Side-chain swaps in a minibinder against a Burkholderia ambifaria tetratricopeptide repeat protein

The target was a tetratricopeptide repeat protein from Burkholderia ambifaria.

Target sequence: MNHDKSVTQMCPEPDMLSIVQAMGDTDVQALQVLDASRRKWPYDPRVHLLLGALHASQQQYDPARSALEEALRLSPDYPIASFMLGFLELVNGHVERAELAWVALDALPVDDTLRIFKFGLISLTRDRFAEALQRLQQGVASNTQYPLINRYIHSVIEQVRGAMDRHDESNHDDSGPSFSTPYGTPSRS

Starting binder: MEDFWEKLFEDFKKNFEDFKKKGKKEAIEEVKKSGDPEILINLIAFLAIMDLLYEFLKKMVEKRRKK

The two are predicted to dock like this:
Amino acid sequence: MNHDKSVTQMCPEPDMLSIVQAMGDTDVQALQVLDASRRKWPYDPRVHLLLGALHASQQQYDPARSALEEALRLSPDYPIASFMLGFLELVNGHVERAELAWVALDALPVDDTLRIFKFGLISLTRDRFAEALQRLQQGVASNTQYPLINRYIHSVIEQVRGAMDRHDESNHDDSGPSFSTPYGTPSRS
Amino acid sequence: MEDFWEKLFEDFKKNFEDFKKKGKKEAIEEVKKSGDPEILINLIAFLAIMDLLYEFLKKMVEKRRKK
């Protein structure tokens, strides 16, 4: 039971709709609205997530980290905040901090989009781009929450895959070694 | 080799910026249809995650150029 007035001070749905509609405009307007909303509803972790998201998008990584940490303090079981915080640390070269933030994602189902995406990012840190794209595609395939995002992410994945295929062709043509596979054809069936 | 990574990054950058603009538009229309702000919150979070992916790939390209 939460006896803190913060429960009664969560951002009401109409106000949240107004906030997110303003975020469709400029980033400056979005941040102004979110700063005001943080003052009105300082205990709503969604407001802090949105602040973290916008700061991260603007490459303002210190305030992004602070906002994401506050979202997780208010709601420790907030997987998208954990995912974003870990990825932010990875972008800043803090691999151990990223892995610590991402431990919470291992409690999610094995087909959870964020869990799969974090493994894709780990593959990227190891220069395993084909494996990373496969994991990103798997995460898109299992993601039912954001169908519109799936179409756009799928298109981006196909573009990256095509570019990586052209790189292999231009750099060294292996005469189709990828098609033979290490296993070969005798056991295709 | 270094030119390949720079070309890949520039192509990714252009396509991602176009995607981000369209994704925001689609999110606004989705909120108008559903009246559910959670859909837009999650979309905004995913757009930020894609921005982080872009910056990460940019750093990977820069790191390889330095070597």

All structures and binding effects here were predicted by computation, and none was measured.

The first variant was E38D, at a second-helix glutamate that formed a salt bridge with target R46. With this swap, the binder was predicted to bind about as strongly, so the starting design remained the parent. Aspartate kept the bridge, which suggests that a shorter acid could still reach.

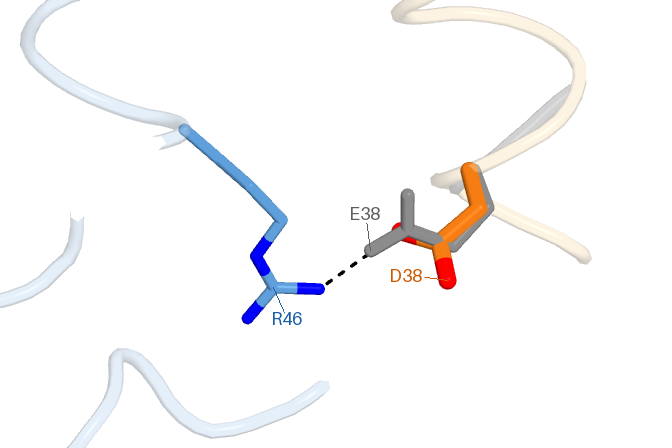
E38D beside target R46, with the old side chain in gray, the new one in orange and the target residue in blue. Dashes in these pictures mark polar contacts in a single prediction; only those that persist from model to model count as bonds in the text.

Next came K22F, L40R, D51S and E55N together. Binder K22 had grazed target Y152, L40 had rested on target V20, and D51 and E55 had hydrogen-bonded to target S57 and Q59. Predicted binding after these swaps was weaker. F22 found no steady partner, R40 paired with target E13, and N55 hydrogen-bonded to target Y61. Both original hydrogen bonds disappeared, as did the bridge to target R46, and the new pairings may not have made up for them.

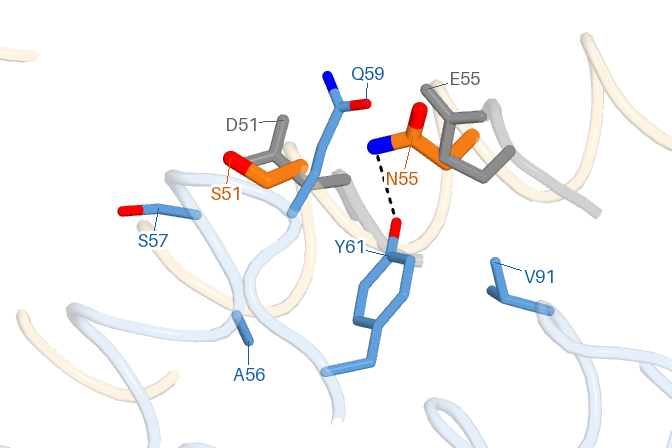
E55N and D51S with target A56, S57, Q59, Y61 and V91.

N42V, I44V, A45L and I49V changed the middle of the second helix. On the target, N42 had touched Y146, I44 had touched M23 and L50, A45 had met I80, and I49 had sat among I80, F83, M84 and F87. As a result of the swaps, predicted affinity was lost. V42 and L45 kept their partners, but V44 only brushed target L50, and V49 reached just F83 and F117. The shorter valines probably underfilled this hydrophobic surface, though neither was tested alone.

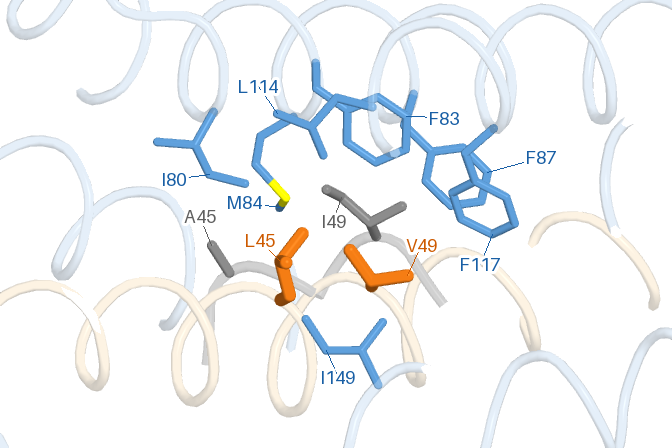
A45L and I49V near target I80, F83, M84, F87 and F117.

Another variant combined F12H, E38M, I49F and R64Y. Binder F12 had leaned on target V156, I49 had occupied that hydrophobic patch, and E38 and R64 had formed salt bridges with target R46 and D127. Edited this way, the binder was expected to bind less strongly. H12 and Y64 hydrogen-bonded to target Y152 and D127, but both salt bridges were gone, and F49 kept only target F83 and F87. Lost charge pairing or an ill-fitting ring could have been responsible.

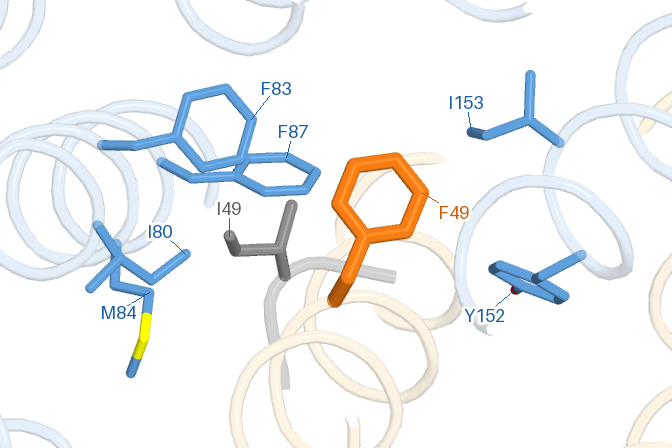
I49F among target I80, F83, M84, F87, Y152 and I153.

F12H was then tried alone, replacing the first-helix ring that lay against target V156. Computed binding after the swap was about the same, and the parent stayed. Histidine packed against target Y152 and hydrogen-bonded to it, apparently an even trade. That points to the other swaps, or the combination, for the preceding loss.

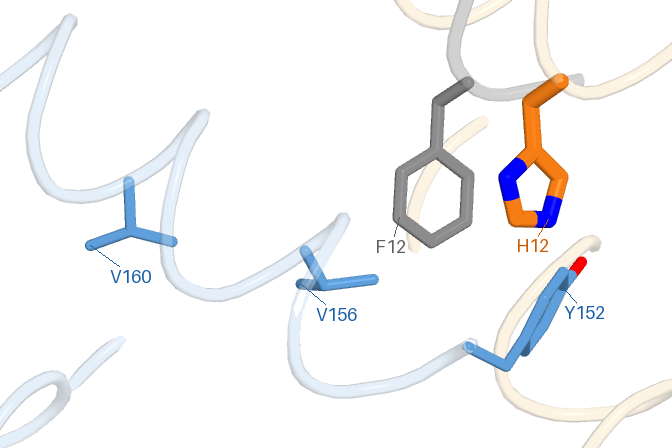
F12H with target Y152, V156 and V160.

K7Q replaced a first-helix lysine that had no lasting contact with the target. Predicted affinity was gained as a result, and this variant became the parent. Glutamine lightly touched target A163, R166 and H167, while binder W5 gained a hydrogen bond to target D127 and F12 met target Q159. Removing a positive charge near R166 may have helped, since glutamine's own contacts were slight.

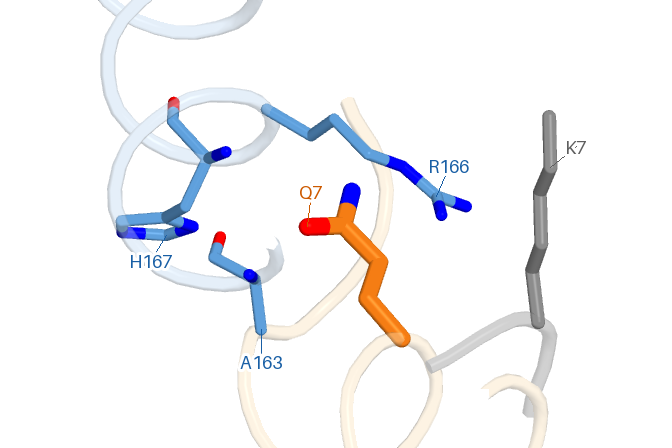
K7Q beside target A163, R166 and H167.

F19L changed a first-helix phenylalanine that rested on target Y152. With leucine there, the binder was predicted to bind less strongly. L19 touched target Y152 and S155 and made a backbone hydrogen bond to Y152, but binder E26 lost its own bond to that tyrosine. In this parent, removing the ring seems to have unsettled the surrounding contacts.

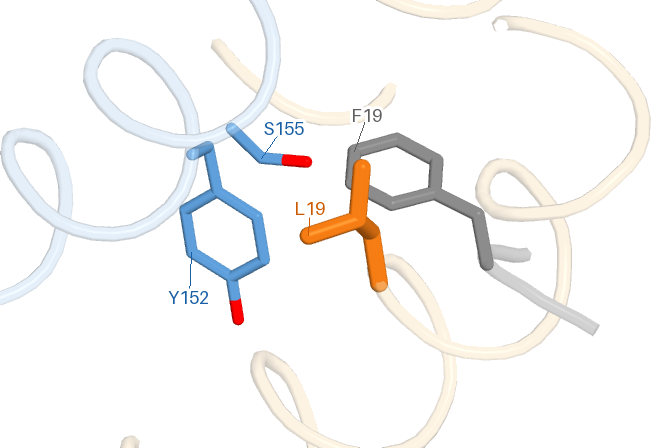
F19L with target Y152 and S155.

Q7W replaced the glutamine that skimmed target A163, R166 and H167. Modelled binding after this swap was weaker. Tryptophan did settle against A163 and R166, but binder D11 lost a salt bridge to R166, and E26 lost its hydrogen bond to target Y152. The bulky ring may have cost more in polar contacts than it added in packing.

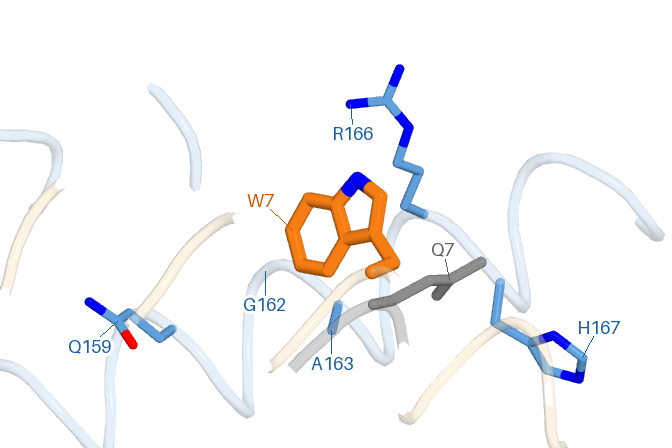
Q7W near target Q159, A163, R166 and H167.

E55F put a ring where the second helix had hydrogen-bonded to target Q59. Predicted affinity was neither clearly gained nor lost, and the swap was not kept. Phenylalanine lay against target S57 and Q59, so packing plausibly stood in for the hydrogen bond.

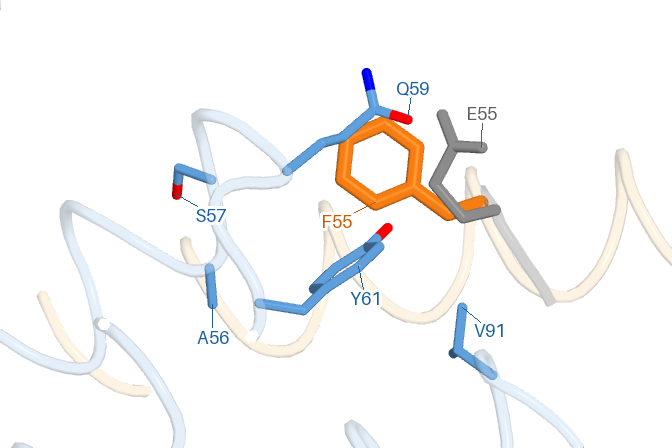
E55F with target A56, S57, Q59, Y61 and V91.

F12T replaced a ring that, in this parent, touched target Q159. With threonine there, the binder was expected to bind less strongly. T12 hydrogen-bonded to Q159, but binder F4, D11 and E26 lost interactions with target M164, R166 and Y152, respectively. Since histidine had been tolerated earlier, this position may need the bulk of a ring.

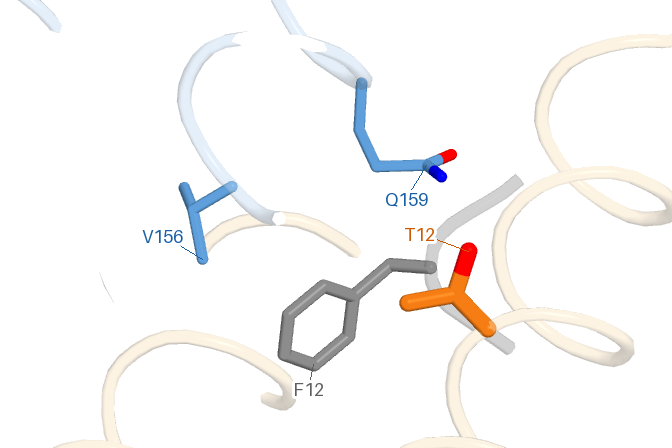
F12T beside target V156 and Q159.

L53Y changed a second-helix leucine lying against target F87 and V156. Predicted binding after the swap was stronger, and Y53 joined Q7 in the parent. Tyrosine kept both partners and also reached target L124, so the larger side chain probably filled this hydrophobic site more completely.

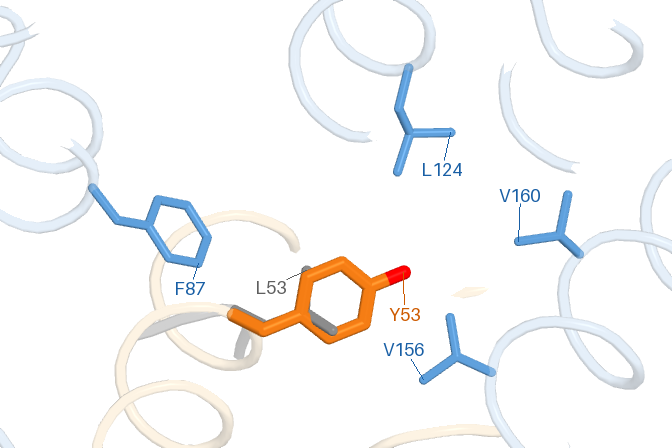
L53Y among target F87, L124, V156 and V160.

L8Y, I44F, Y53A and F56P came together. Binder L8 had touched target Q159 and V160, and I44 had touched target V20, M23 and L50, while Y53 and F56 had shared the surface around target F87 and L124. As a result of these swaps, a great deal of predicted affinity was lost. The binder shifted on the target. F44 kept its partners and Y8 met target Q159 and A163, but A53 retained only target F87, and P56 only touched target V91. Removing two neighbouring rings and putting proline in a helix were the likely problems, although their effects could not be separated.

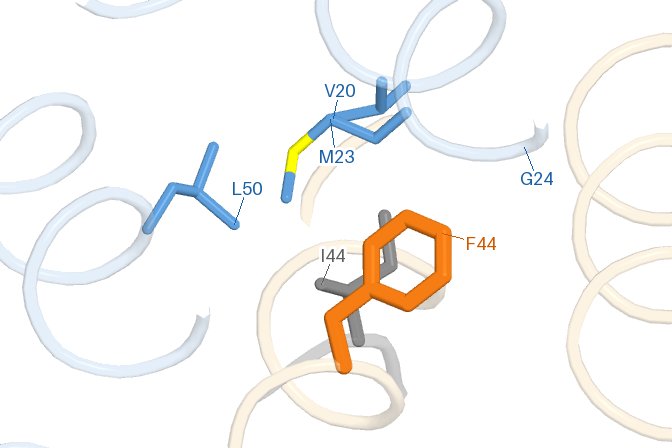
I44F with target V20, M23, G24 and L50.

E38D was tried again on the current parent, where E38 only grazed target R46. The edited binder was predicted to bind about as strongly, and glutamate stayed. Aspartate formed a salt bridge with R46, suggesting that this bridge added little by itself.

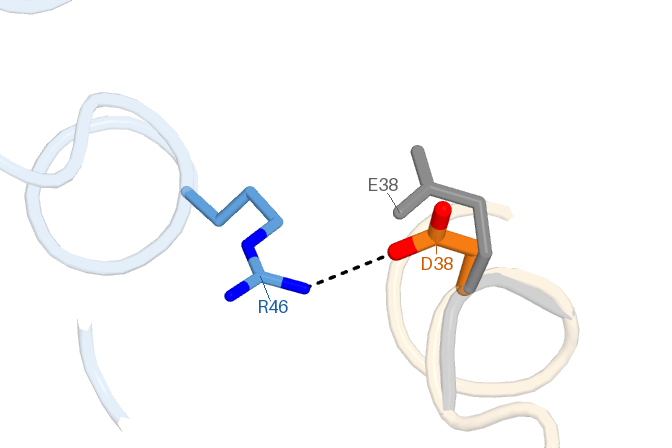
E38D next to target R46.

The next set was M1E, L8N, K59R and R64F. Binder M1 had touched target H167, L8 had covered target Q159 and V160, K59 had rested on target V91, and R64 had paired with target D127. Computed binding afterwards was weaker. R59 added a hydrogen bond to the V91 backbone, but E1 had no stable contact, and N8 and F64 merely brushed V160 and D127. Binder W5 also lost its bond to D127. Poorer packing at position 8 and the loss of polar partners for D127 were both plausible causes.

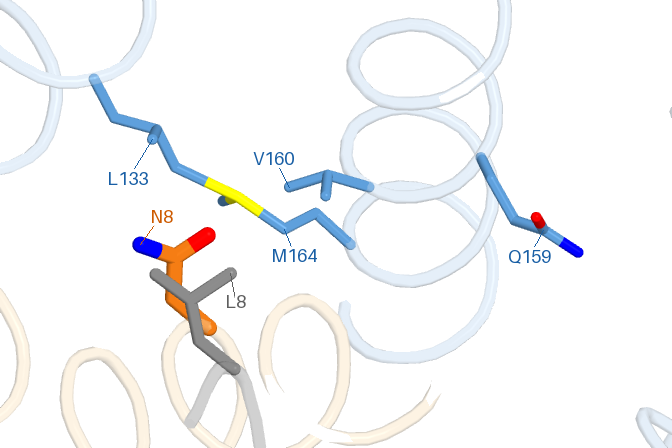
L8N near target L133, Q159, V160 and M164.

L52F enlarged a second-helix leucine surrounded by target A56, Y61, F87, L88 and V91. Modelled affinity was essentially neither gained nor lost, so leucine stayed. The ring exchanged V91 for target M84, while binder A48 lost contact with M84 and D51 lost its bond to target S57. The gains and losses seem to have cancelled.

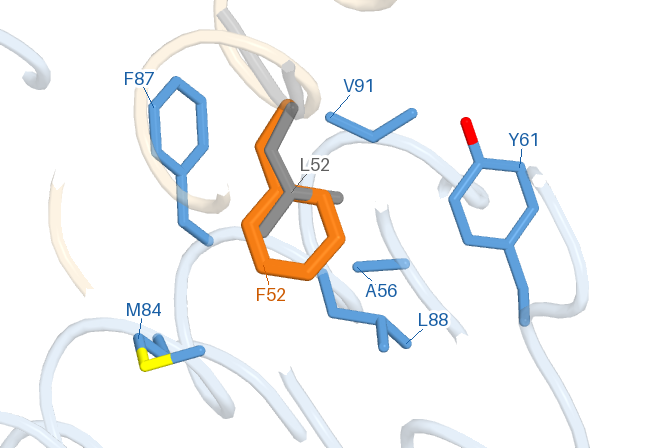
L52F among target A56, Y61, M84, F87, L88 and V91.

K22R changed a first-helix lysine with no steady target partner. With arginine there, the binder was expected to bind about as strongly, and the parent was unchanged. Arginine found no partner either, so swapping one positive side chain for another probably mattered little.

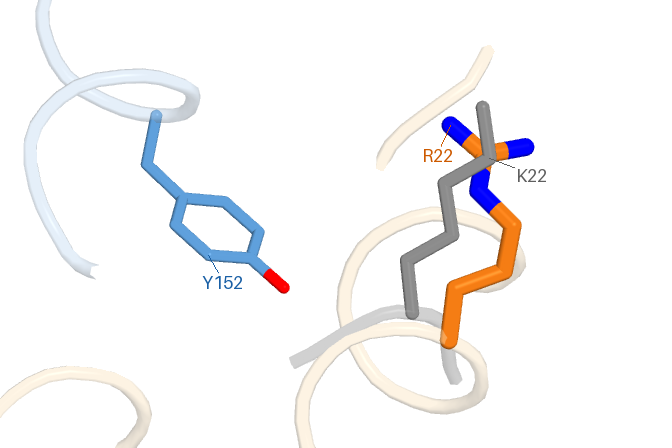
K22R with target Y152.

F19L, K22E, L43V and L47N spanned both helices. Binder F19 had touched target Y152 and S155, and L43 had touched target L148, while K22 and L47 had no regular contacts. Predicted binding after these swaps was stronger, and all were kept. N47 hydrogen-bonded to target Y152, V43 packed against the same tyrosine, L19 added target R151 to the old partners, and E22 came just within reach of R151. Because F19L alone had hurt an earlier parent, its effect may depend on its neighbours. Better enclosure of Y152 and an acid near R151 could explain the gain, but no single swap can be credited.

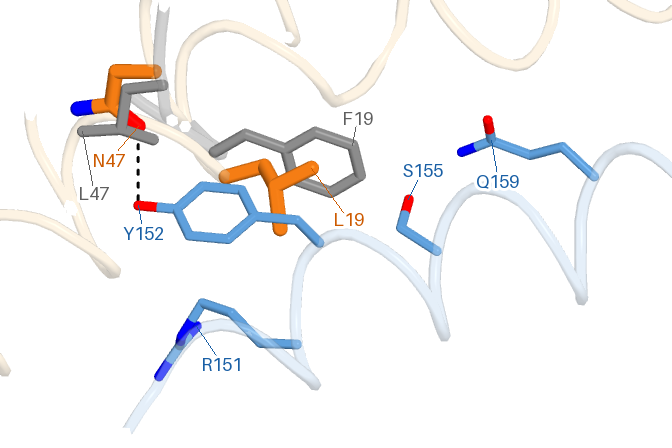
F19L and L47N with target R151, Y152, S155 and Q159.

That variant was the best overall. It carried K7Q, F19L, K22E, L43V, L47N and L53Y, and was predicted to bind far better than the start, with a confidently modelled interface.

Final binder: MEDFWEQLFEDFKKNFEDLKKEGKKEAIEEVKKSGDPEILINVIAFNAIMDLYYEFLKKMVEKRRKK

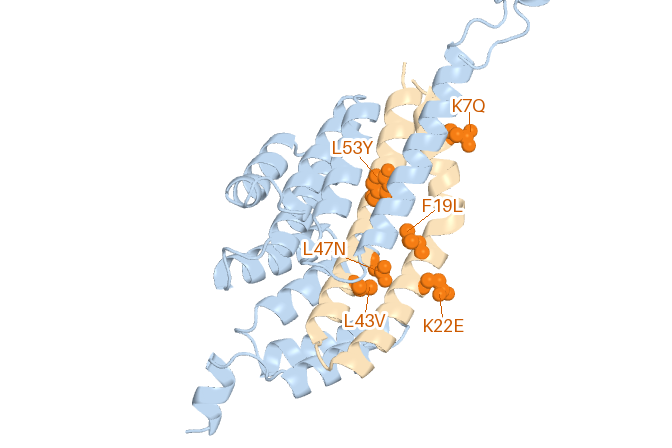
The whole final complex, with the target in pale blue, the binder in pale orange and the side chains that differ from the start as orange spheres.

Overall, the predictions favored a hydrophobic face on the binder's second helix. I41 and I44 covered the area around target L50, F46 met target I80 and L114, and I49, L52, Y53 and F56 gathered around target F87. Tyrosine beat leucine at 53, while 52 accepted leucine or phenylalanine. On the first helix, where F4, W5 and L8 supplied packing, they favored a ring at 12 and glutamine over lysine or tryptophan at 7, where it ended up hydrogen-bonded to target R166.

The favored design also matched the target's polar groups, with binder N47 at Y152, E22 and E26 near R151, D51 at S57, and W5 and R64 at D127. Binder position 38 tolerated either acid, and 55 tolerated phenylalanine. The predictions went against threonine at 12 and against F19L on its own. With less certainty, because these swaps came in groups, they also went against shortening the isoleucines at 44 and 49, putting a ring at 49, replacing L8 or R64, and especially trading the rings at 53 and 56 for alanine and proline.